# A minibinder against homoprotocatechuate catabolism bifunctional isomerase/decarboxylase

The target, from Enterobacterales, possibly one domain of the enzyme: MQSGGTLAVIIGDTARKVPAAQVGRYLAGYALANDVSLPESSFYRPAIKAKCRDGFCPLGEIGQLENADRLEIVTEINGVEQDRWSTADLVRSVPELIAAISDFITLQPGDAVLIGTPHQRVEIKPGDEVTVRAAGLPTLTNRVTQAGAAS

The 72-residue starting binder: GPPPRFRPGIRRSADGRPTSLEVEDPDGRTITILLGEVDLPDEEFERYLARLAEALRRFAESQRRAYERKRR

Folding the sequences together gives this model.
Amino acid sequence: MQSGGTLAVIIGDTARKVPAAQVGRYLAGYALANDVSLPESSFYRPAIKAKCRDGFCPLGEIGQLENADRLEIVTEINGVEQDRWSTADLVRSVPELIAAISDFITLQPGDAVLIGTPHQRVEIKPGDEVTVRAAGLPTLTNRVTQAGAAS
Amino acid sequence: GPPPRFRPGIRRSADGRPTSLEVEDPDGRTITILLGEVDLPDEEFERYLARLAEALRRFAESQRRAYERKRR
């Protein structure tokens, strides 16, 4: 089982074909996420239910950010830092990503876009406590269960 | 003031649980869309999911083409 601390962009208003410069007005805010997965990933995989198992994608409480593209995200396992990365290292900014998605998908209030991580995911096992931190957002802490991570 | 509440009425992994869609970006990053609560009958919901999956496939192809253009 693997964990990846990341950022979720929370959609607050219906967004379709939104220019990048206007994306901010469509967002409800941001939350930290623990992207829990089994060691398997595929472009062709029908993913509709792959991440819907209990505890697979815990989300933190919504907060606000002045600049989502300069956010350092830290993942701790049992109180020990295991991963650290910055959203500044991503190829596309958050507004550019949301705009690009909105050209093809009508994003609805309540949808969340997890922007992923370029770093190797961290191995976890049942009983581990995973903490995801970033300045300005509520900290997310989950305990790993047999089925995944629970909030 | 306190932050806005996320999706009024949402339940964790229960009735109306969020459905996720995944796509791998050409640079190896996985983008995941967690769908909010959708109030549709089962047949309409399945057709809605099918339309979203098709749209996500077109999005992935568009990003692949854009990535290839930037390499040149």

The binder's third strand pairs with the target's backbone at Ala112 and Leu114. Its helix lies against a hydrophobic patch formed by target Ala100, Ile101, Phe104 and Ile105, with target Arg92 further along. All structures and binding changes here are computed, not measured. Each mutant is built on and compared with the baseline, the best design so far.

## R12L and K70R

Neither binder Arg12, in the first strand, nor Lys70, near the helix's end, touches the target steadily. Predicted affinity goes up, and both changes are kept. In a shifted pose, Leu12 grazes target Ala47, Arg70 lies against target Val91, and binder Pro26, Arg29 and Ile31 gain packing. The benefit may come from this reseating.

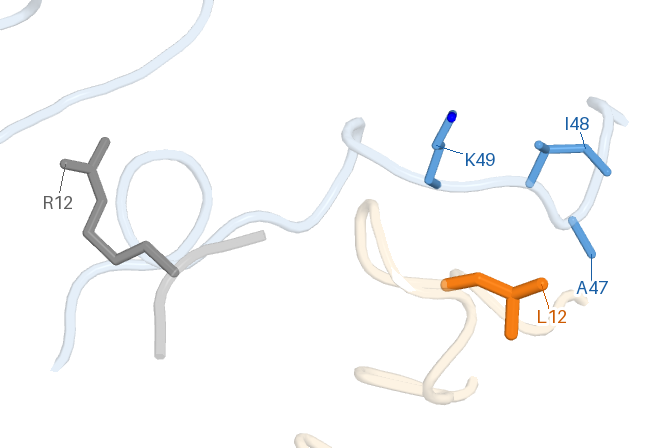
R12L near target Ala47, Ile48 and Lys49, with the old binder laid onto the new pose, the old side chain gray, the new orange and the target blue. Only one of the repeated predictions is pictured each time, with dashes for its possible hydrogen bonds; a bond that most other predictions lack is treated as absent in the text.

## E22Q and I31F

Binder Glu22, in the second strand, now has no steady contact, while third-strand Ile31 rests on target Leu97 and Ile115. Computed against the baseline, the pair is strongly negative for binding. No reliable pose emerges. A bulky ring may not fit beside the paired strands, though Gln22 could contribute.

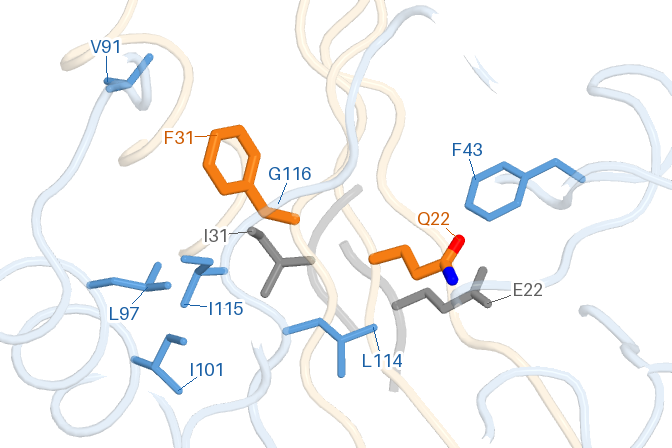
I31F and E22Q, with target Phe43, Leu97, Ile101 and Ile115.

## R11Q, A14E and R70K

Binder Arg11 grazes target Ile48, loop residue Ala14 makes no steady contact, and Arg70 lies on target Val91. Together these changes strengthen predicted binding and join Leu12 in the baseline.

Gln11 and Glu14 have no steady partners, but the pose shifts, and the restored Lys70 hydrogen-bonds to the backbone of target Leu90. Binder Arg29 trades its backbone partner, target Ile115, for Gly116, and binder Thr30 pairs with target Thr117. The longer strand pairing plausibly outweighs some lost packing, though no single change can be credited.

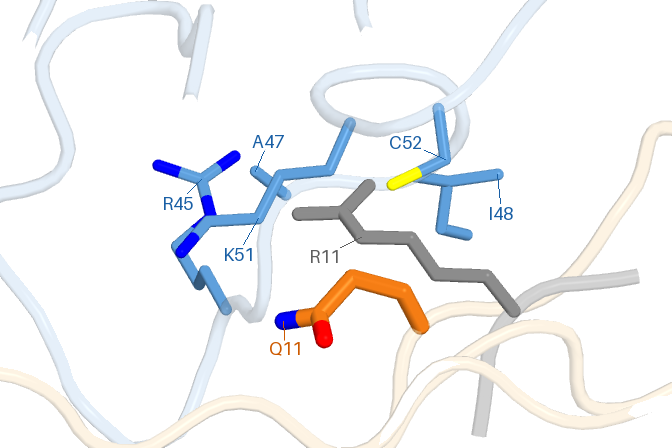
R11Q beside target Arg45, Ile48 and Lys51.

## Y67I and K70F

Binder Tyr67 and Lys70 both cover target Val91, and Lys70 bonds to target Leu90. The pair is predicted to be highly unfavorable for binding. Ile67 loses contact, and Phe70 reaches Val91 but cannot hydrogen-bond. The pose moves and binder Arg29 and Thr30 lose their bonds, suggesting that the helix end helps position the strand.

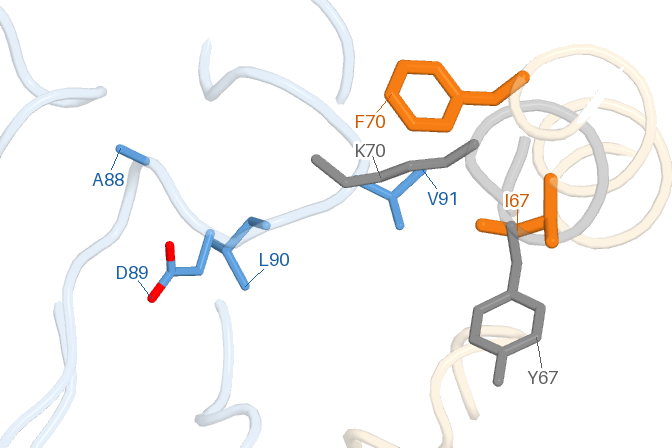
K70F and Y67I by target Asp89, Leu90 and Val91.

## Q11R and T32I

Binder Gln11 has no steady partner, while Thr32 pairs with and leans on target Leu114. When this mutant is modeled, the complex is destabilized. Arg11 meets target Ala47 and Lys51, bringing like charges together. Ile32 keeps the backbone bond but loses the packing, and binder Arg29 and Lys70 lose their hydrogen bonds. Either change could be responsible.

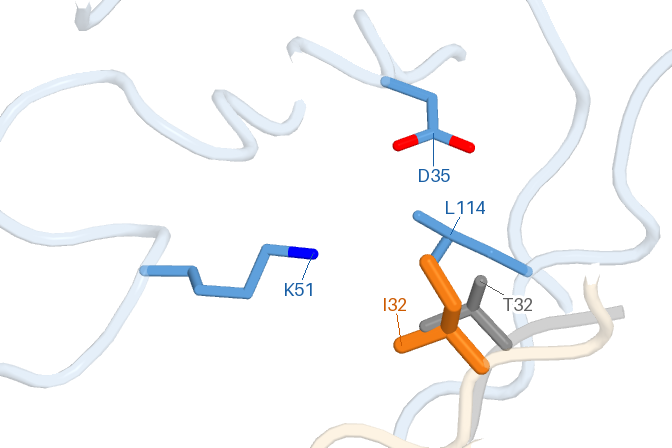
T32I among target Asp35, Lys51 and Leu114.

## L12F, I31V and K70R

Binder Leu12 brushes target Lys49, Ile31 lightly touches target Leu97 and Val113 through Ile115, and Lys70 bonds to target Leu90. If tested, this mutant should come out behind the baseline. Phe12 finds no partner, Val31 settles on Leu97, and Arg70 retains only target Val91. The shifted pose sacrifices the hydrogen bonds of binder Arg29 and Thr30, which may explain the drop.

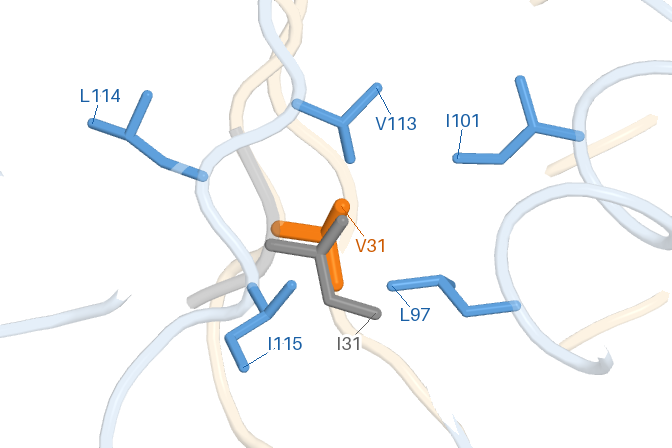
I31V with target Leu97, Val113 and Ile115.

## L34Y and K70F

Binder Leu34, in the third strand, sits against target Cys52, Ala112 and Leu114, while Lys70 holds target Leu90 and Val91. Predicted affinity stays about the same, so the baseline stands. Tyr34 keeps its backbone pairing and reaches target Cys57, while Phe70 keeps the packing without the hydrogen bond. Binder Ile10 newly pairs with target Phe43, so gains may offset losses.

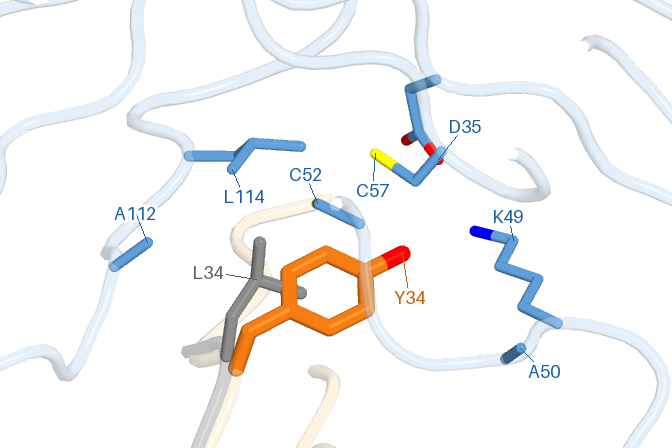
L34Y among target Cys52, Cys57, Ala112 and Leu114.

## L12V, R29A and L56M

Binder Leu12 and helix residue Leu56 only skim target Lys49 and Ile105, respectively. Arg29 lies along target Leu90, Gly116 and Pro118, bonding to the Gly116 backbone. The computed outcome is strongly negative for binding. Val12 and Met56 lose contact, Ala29 just reaches target Thr117, and binder Thr30 unpairs as the pose shifts. Losing arginine's reach and hydrogen-bond donors is the likeliest cause.

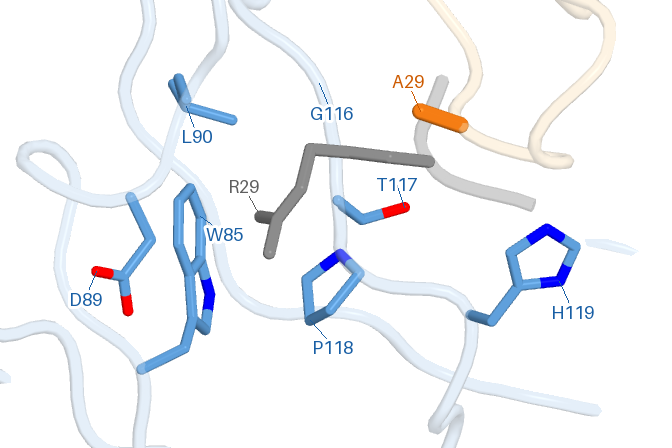
R29A facing target Leu90, Gly116, Thr117 and Pro118.

## E22M and L56F

In this baseline, binder Glu22 forms a salt bridge with target Lys51, and Leu56 skims target Ile105. These changes leave predicted binding essentially as it is and are dropped. Met22 loses contact, Phe56 rests on Ile105, and binder Arg29 leaves target Pro118. The salt bridge may be worth little, or the new packing may compensate.

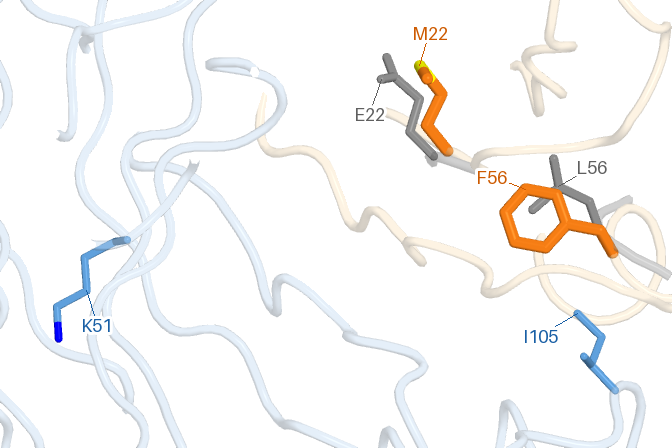
E22M and L56F with target Lys51 and Ile105.

## L35R and Y67M

Binder Leu35, just beyond the third strand, grazes target Asp111, and Tyr67 covers target Val91. The pair is very unfavorable for predicted binding. Arg35 gains a salt bridge to Asp111 and a bond to the target's Thr106 backbone, and Met67 still touches Val91. But the pose shifts, and binder Gly36 and Arg29 lose their hydrogen bonds, apparently costing more than the new contacts supply.

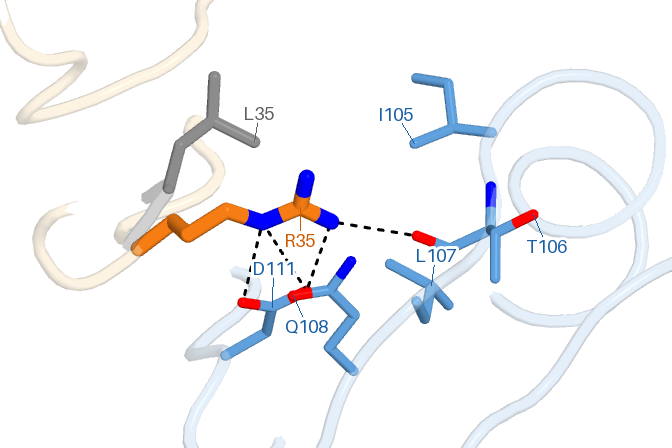
L35R near target Thr106 and Asp111.

## P8I and S13A

Binder Pro8, in the first strand, brushes target Phe43, and loop residue Ser13 has no steady contact. When both changes are modeled, the complex is stabilized, and they enter the baseline. Neither new residue touches the target steadily, so contacts do not explain the gain. Isoleucine suits a strand better than proline and might steady the binder's fold.

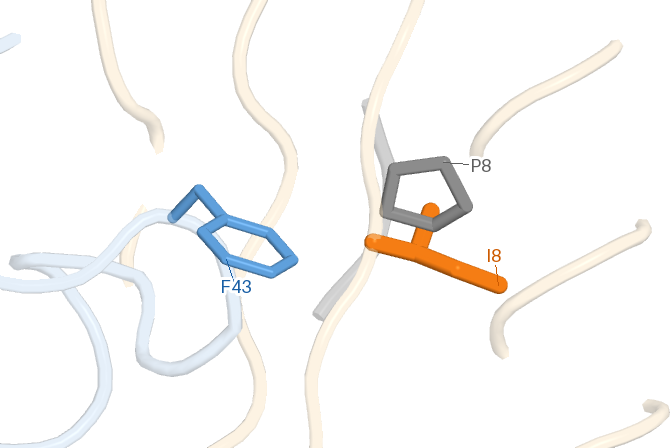
P8I near target Phe43.

## R29Y, R58L and F59M

Binder Arg29 bonds to target Gly116. On the helix, Arg58 leans on target Phe104, and Phe59 sits among target Leu97, Ala100, Ile101 and Phe104. This mutant should finish far behind the baseline. Leu58 keeps its contact, but Met59 only grazes Phe104. Tyr29 bonds to the target's Ile115 backbone instead, and binder Thr30 unpairs in a shifted pose. Both strand and helix seem to lose their grip.

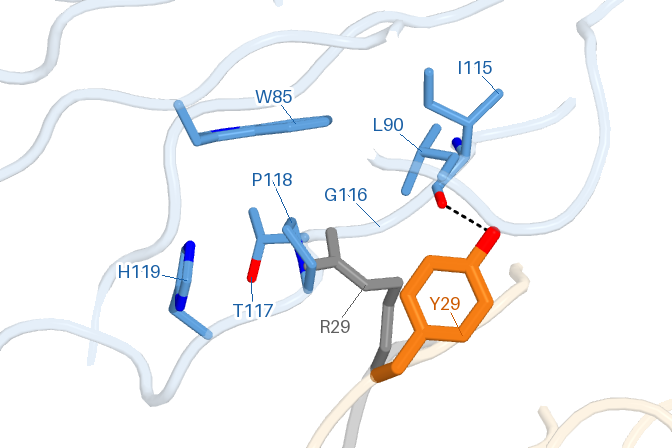
R29Y with target Leu90, Ile115, Gly116 and Thr117.

## R7I, R29D and Q63H

Binder Arg7 grazes target Pro46, Arg29 bonds to target Gly116, and helix residue Gln63 bonds to target Arg92. Predicted affinity falls sharply. Ile7 loses contact, while His63 preserves the bond and adds packing. Asp29 touches target Thr117 and Pro118, but its short carboxylate cannot replace arginine as a donor. Binder Thr30 unpairs again, pointing to position 29 as the likely culprit.

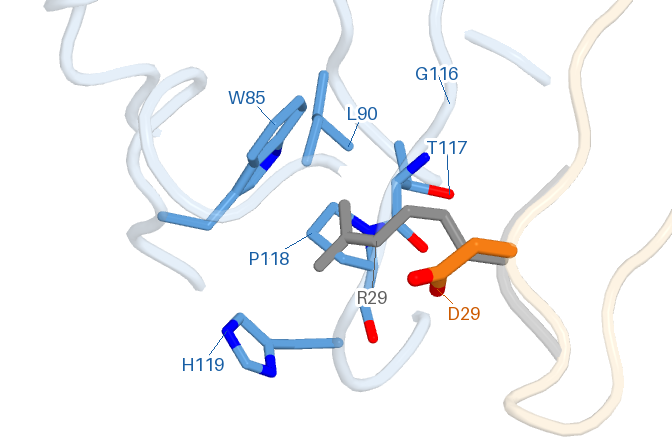
R29D beside target Gly116, Thr117 and Pro118.

## D27Y and L34A

Binder loop residue Asp27 just reaches target His119, and Leu34 contacts target Cys52, Ala112 and Leu114. Against the baseline, the computed result is strongly negative. Tyr27 bonds to His119 through its backbone, but neighboring Arg29 loses its hold on target Gly116 and Pro118. Ala34 retains only Ala112, probably leaving a hydrophobic space unfilled.

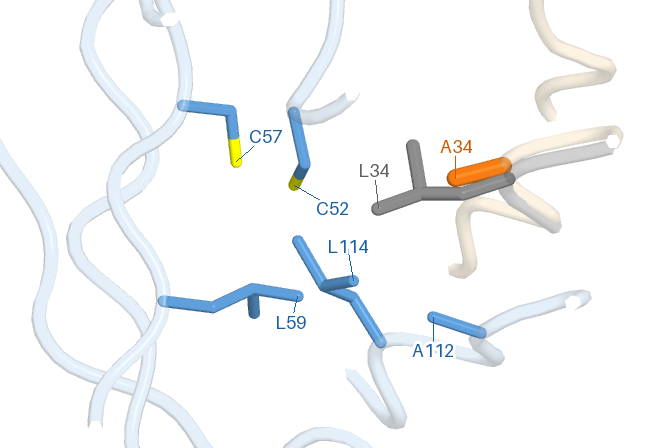
L34A facing target Cys52, Ala112 and Leu114.

## T32V, L35R and F59I

Binder Thr32 pairs with target Leu114, Leu35 grazes target Asp111, and Phe59 fills the patch around target Ile101. These changes greatly weaken predicted binding. The complex has no dependable pose, so no contacts can be read. Isoleucine may cover the patch poorly, but changes at all three positions have featured in earlier setbacks.

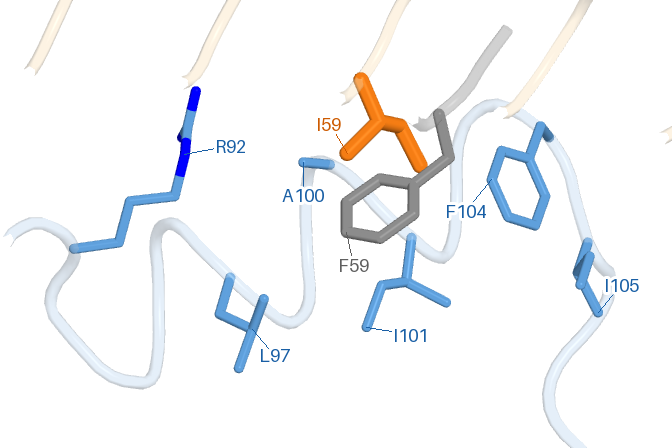
F59I with target Leu97, Ala100, Ile101 and Phe104.

## A13S, E22M and R69P

Binder Ala13 has no steady partner, Glu22 now rests on target Ile48, and Arg69 sits near the like-charged target Arg92. The combination is predicted to be highly unfavorable. Ser13 bonds to target Arg53, Met22 and Pro69 lose contact, and the shifted pose breaks the bonds of binder Arg29 and Thr30. Since Ser13 and Met22 were tolerated earlier, proline disrupting the helix is the main suspect.

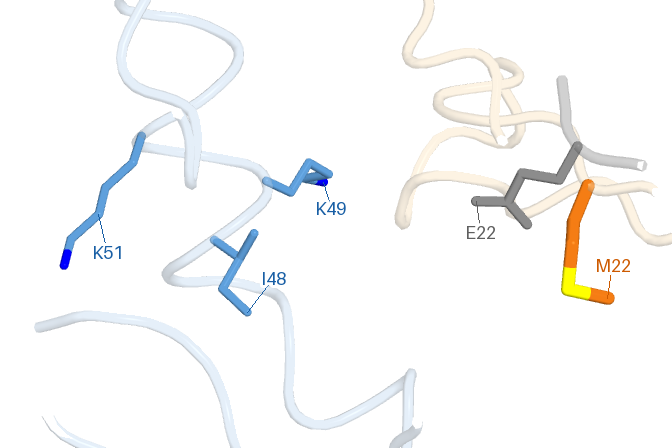
E22M near target Ile48, Lys49 and Lys51.

## L34M and K70M

Binder Leu34 contacts target Cys52, Ala112 and Leu114, and Lys70 bonds to target Leu90. With both methionines modeled, the complex is less stable. Met34 keeps its contacts and adds target Leu59, while Met70 touches target Val91 without a hydrogen bond. Binder Arg29 also releases target Gly116, so lost polar contacts may outweigh the extra packing.

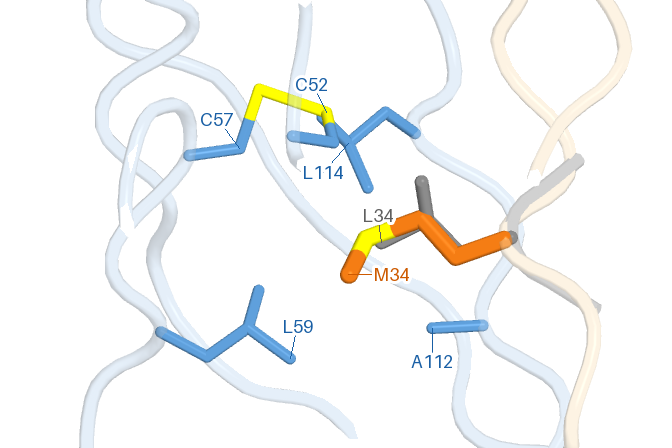
L34M among target Cys52, Leu59, Ala112 and Leu114.

## L12A and I33T

Binder Leu12 has no steady contact, while third-strand Ile33 sits on target Ile101. This mutant is expected to trail the baseline. Ala12 stays clear, Thr33 only brushes its hydrophobic neighbors, and binder Phe59 and Ser62 come off target Phe104. A smaller, polar side chain probably loosens the packing shared by strand and helix.

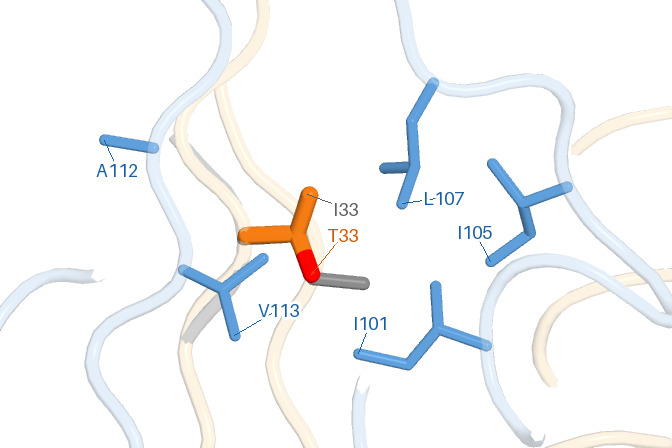
I33T with target Ile101, Leu107, Ala112 and Val113.

## Q11R and L12V

Binder Gln11 grazes target Ile48 and Lys49, and Leu12 has no steady partner. Predicted affinity is about unchanged, and the baseline stays. The pose shifts, but neither new residue makes steady contact. That tolerance hints that T32I was the costlier change in its earlier pairing with Q11R.

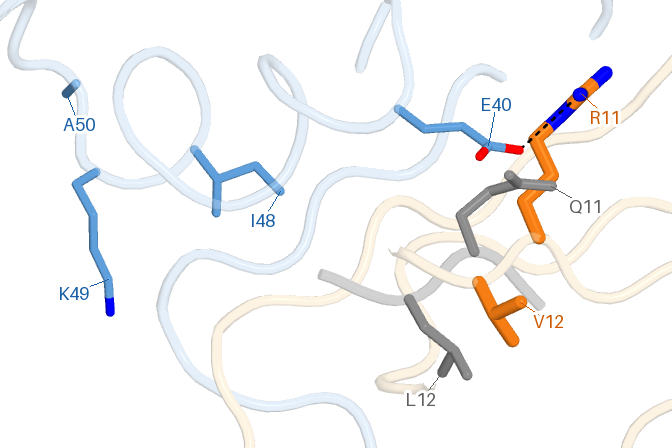
Q11R and L12V near target Glu40, Ile48 and Lys49.

## The best design and what the target wants

The best design carries P8I, R11Q, R12L, S13A and A14E: GPPPRFRIGIQLAEDGRPTSLEVEDPDGRTITILLGEVDLPDEEFERYLARLAEALRRFAESQRRAYERKRR

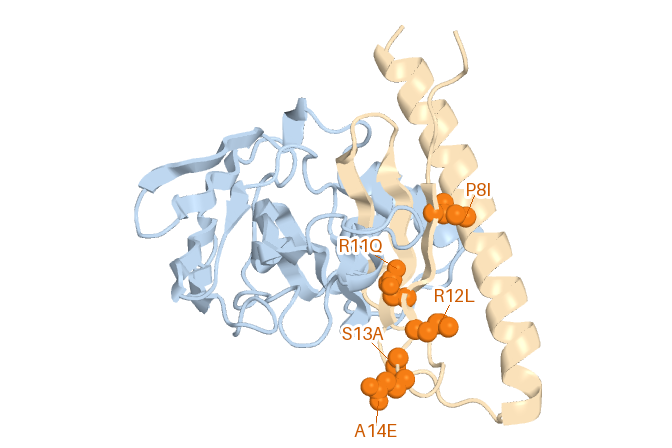
The final complex, target pale blue and binder pale orange, with side chains that differ from the start as orange spheres.

Its predicted binding is far better than the start's, with a confidently modeled interface. None of the changed residues touches the target steadily, so they may act through the binder's fold or seating. Changes always came in groups, which leaves individual effects uncertain.

The predictions favor a binder strand whose Thr30, Thr32 and Leu34 pair with target Thr117, Leu114 and Ala112, followed by Gly36 bonding to target Asp111. Binder position 29 prefers arginine, long enough to lie along target Leu90 and donate a hydrogen bond to target Gly116. Positions 31, 33 and 34 suit substantial aliphatic side chains, though tyrosine can be accommodated at 34.

On the helix, the predictions favor aromatic Phe59 in the target's patch from Leu97 to Phe104, polar Ser62 and Gln63 toward target Arg92, and Tyr67 over target Val91. Lys70 adds a useful but apparently dispensable bond to target Leu90.

They argue against shrinking binder residues 33, 34 or 59, a ring at 31, a hydrophobic replacement for Thr32, arginine at 35 and proline in the helix. Above all, they disfavor new contacts that come at the expense of the hydrogen bonds to target Gly116 and Thr117.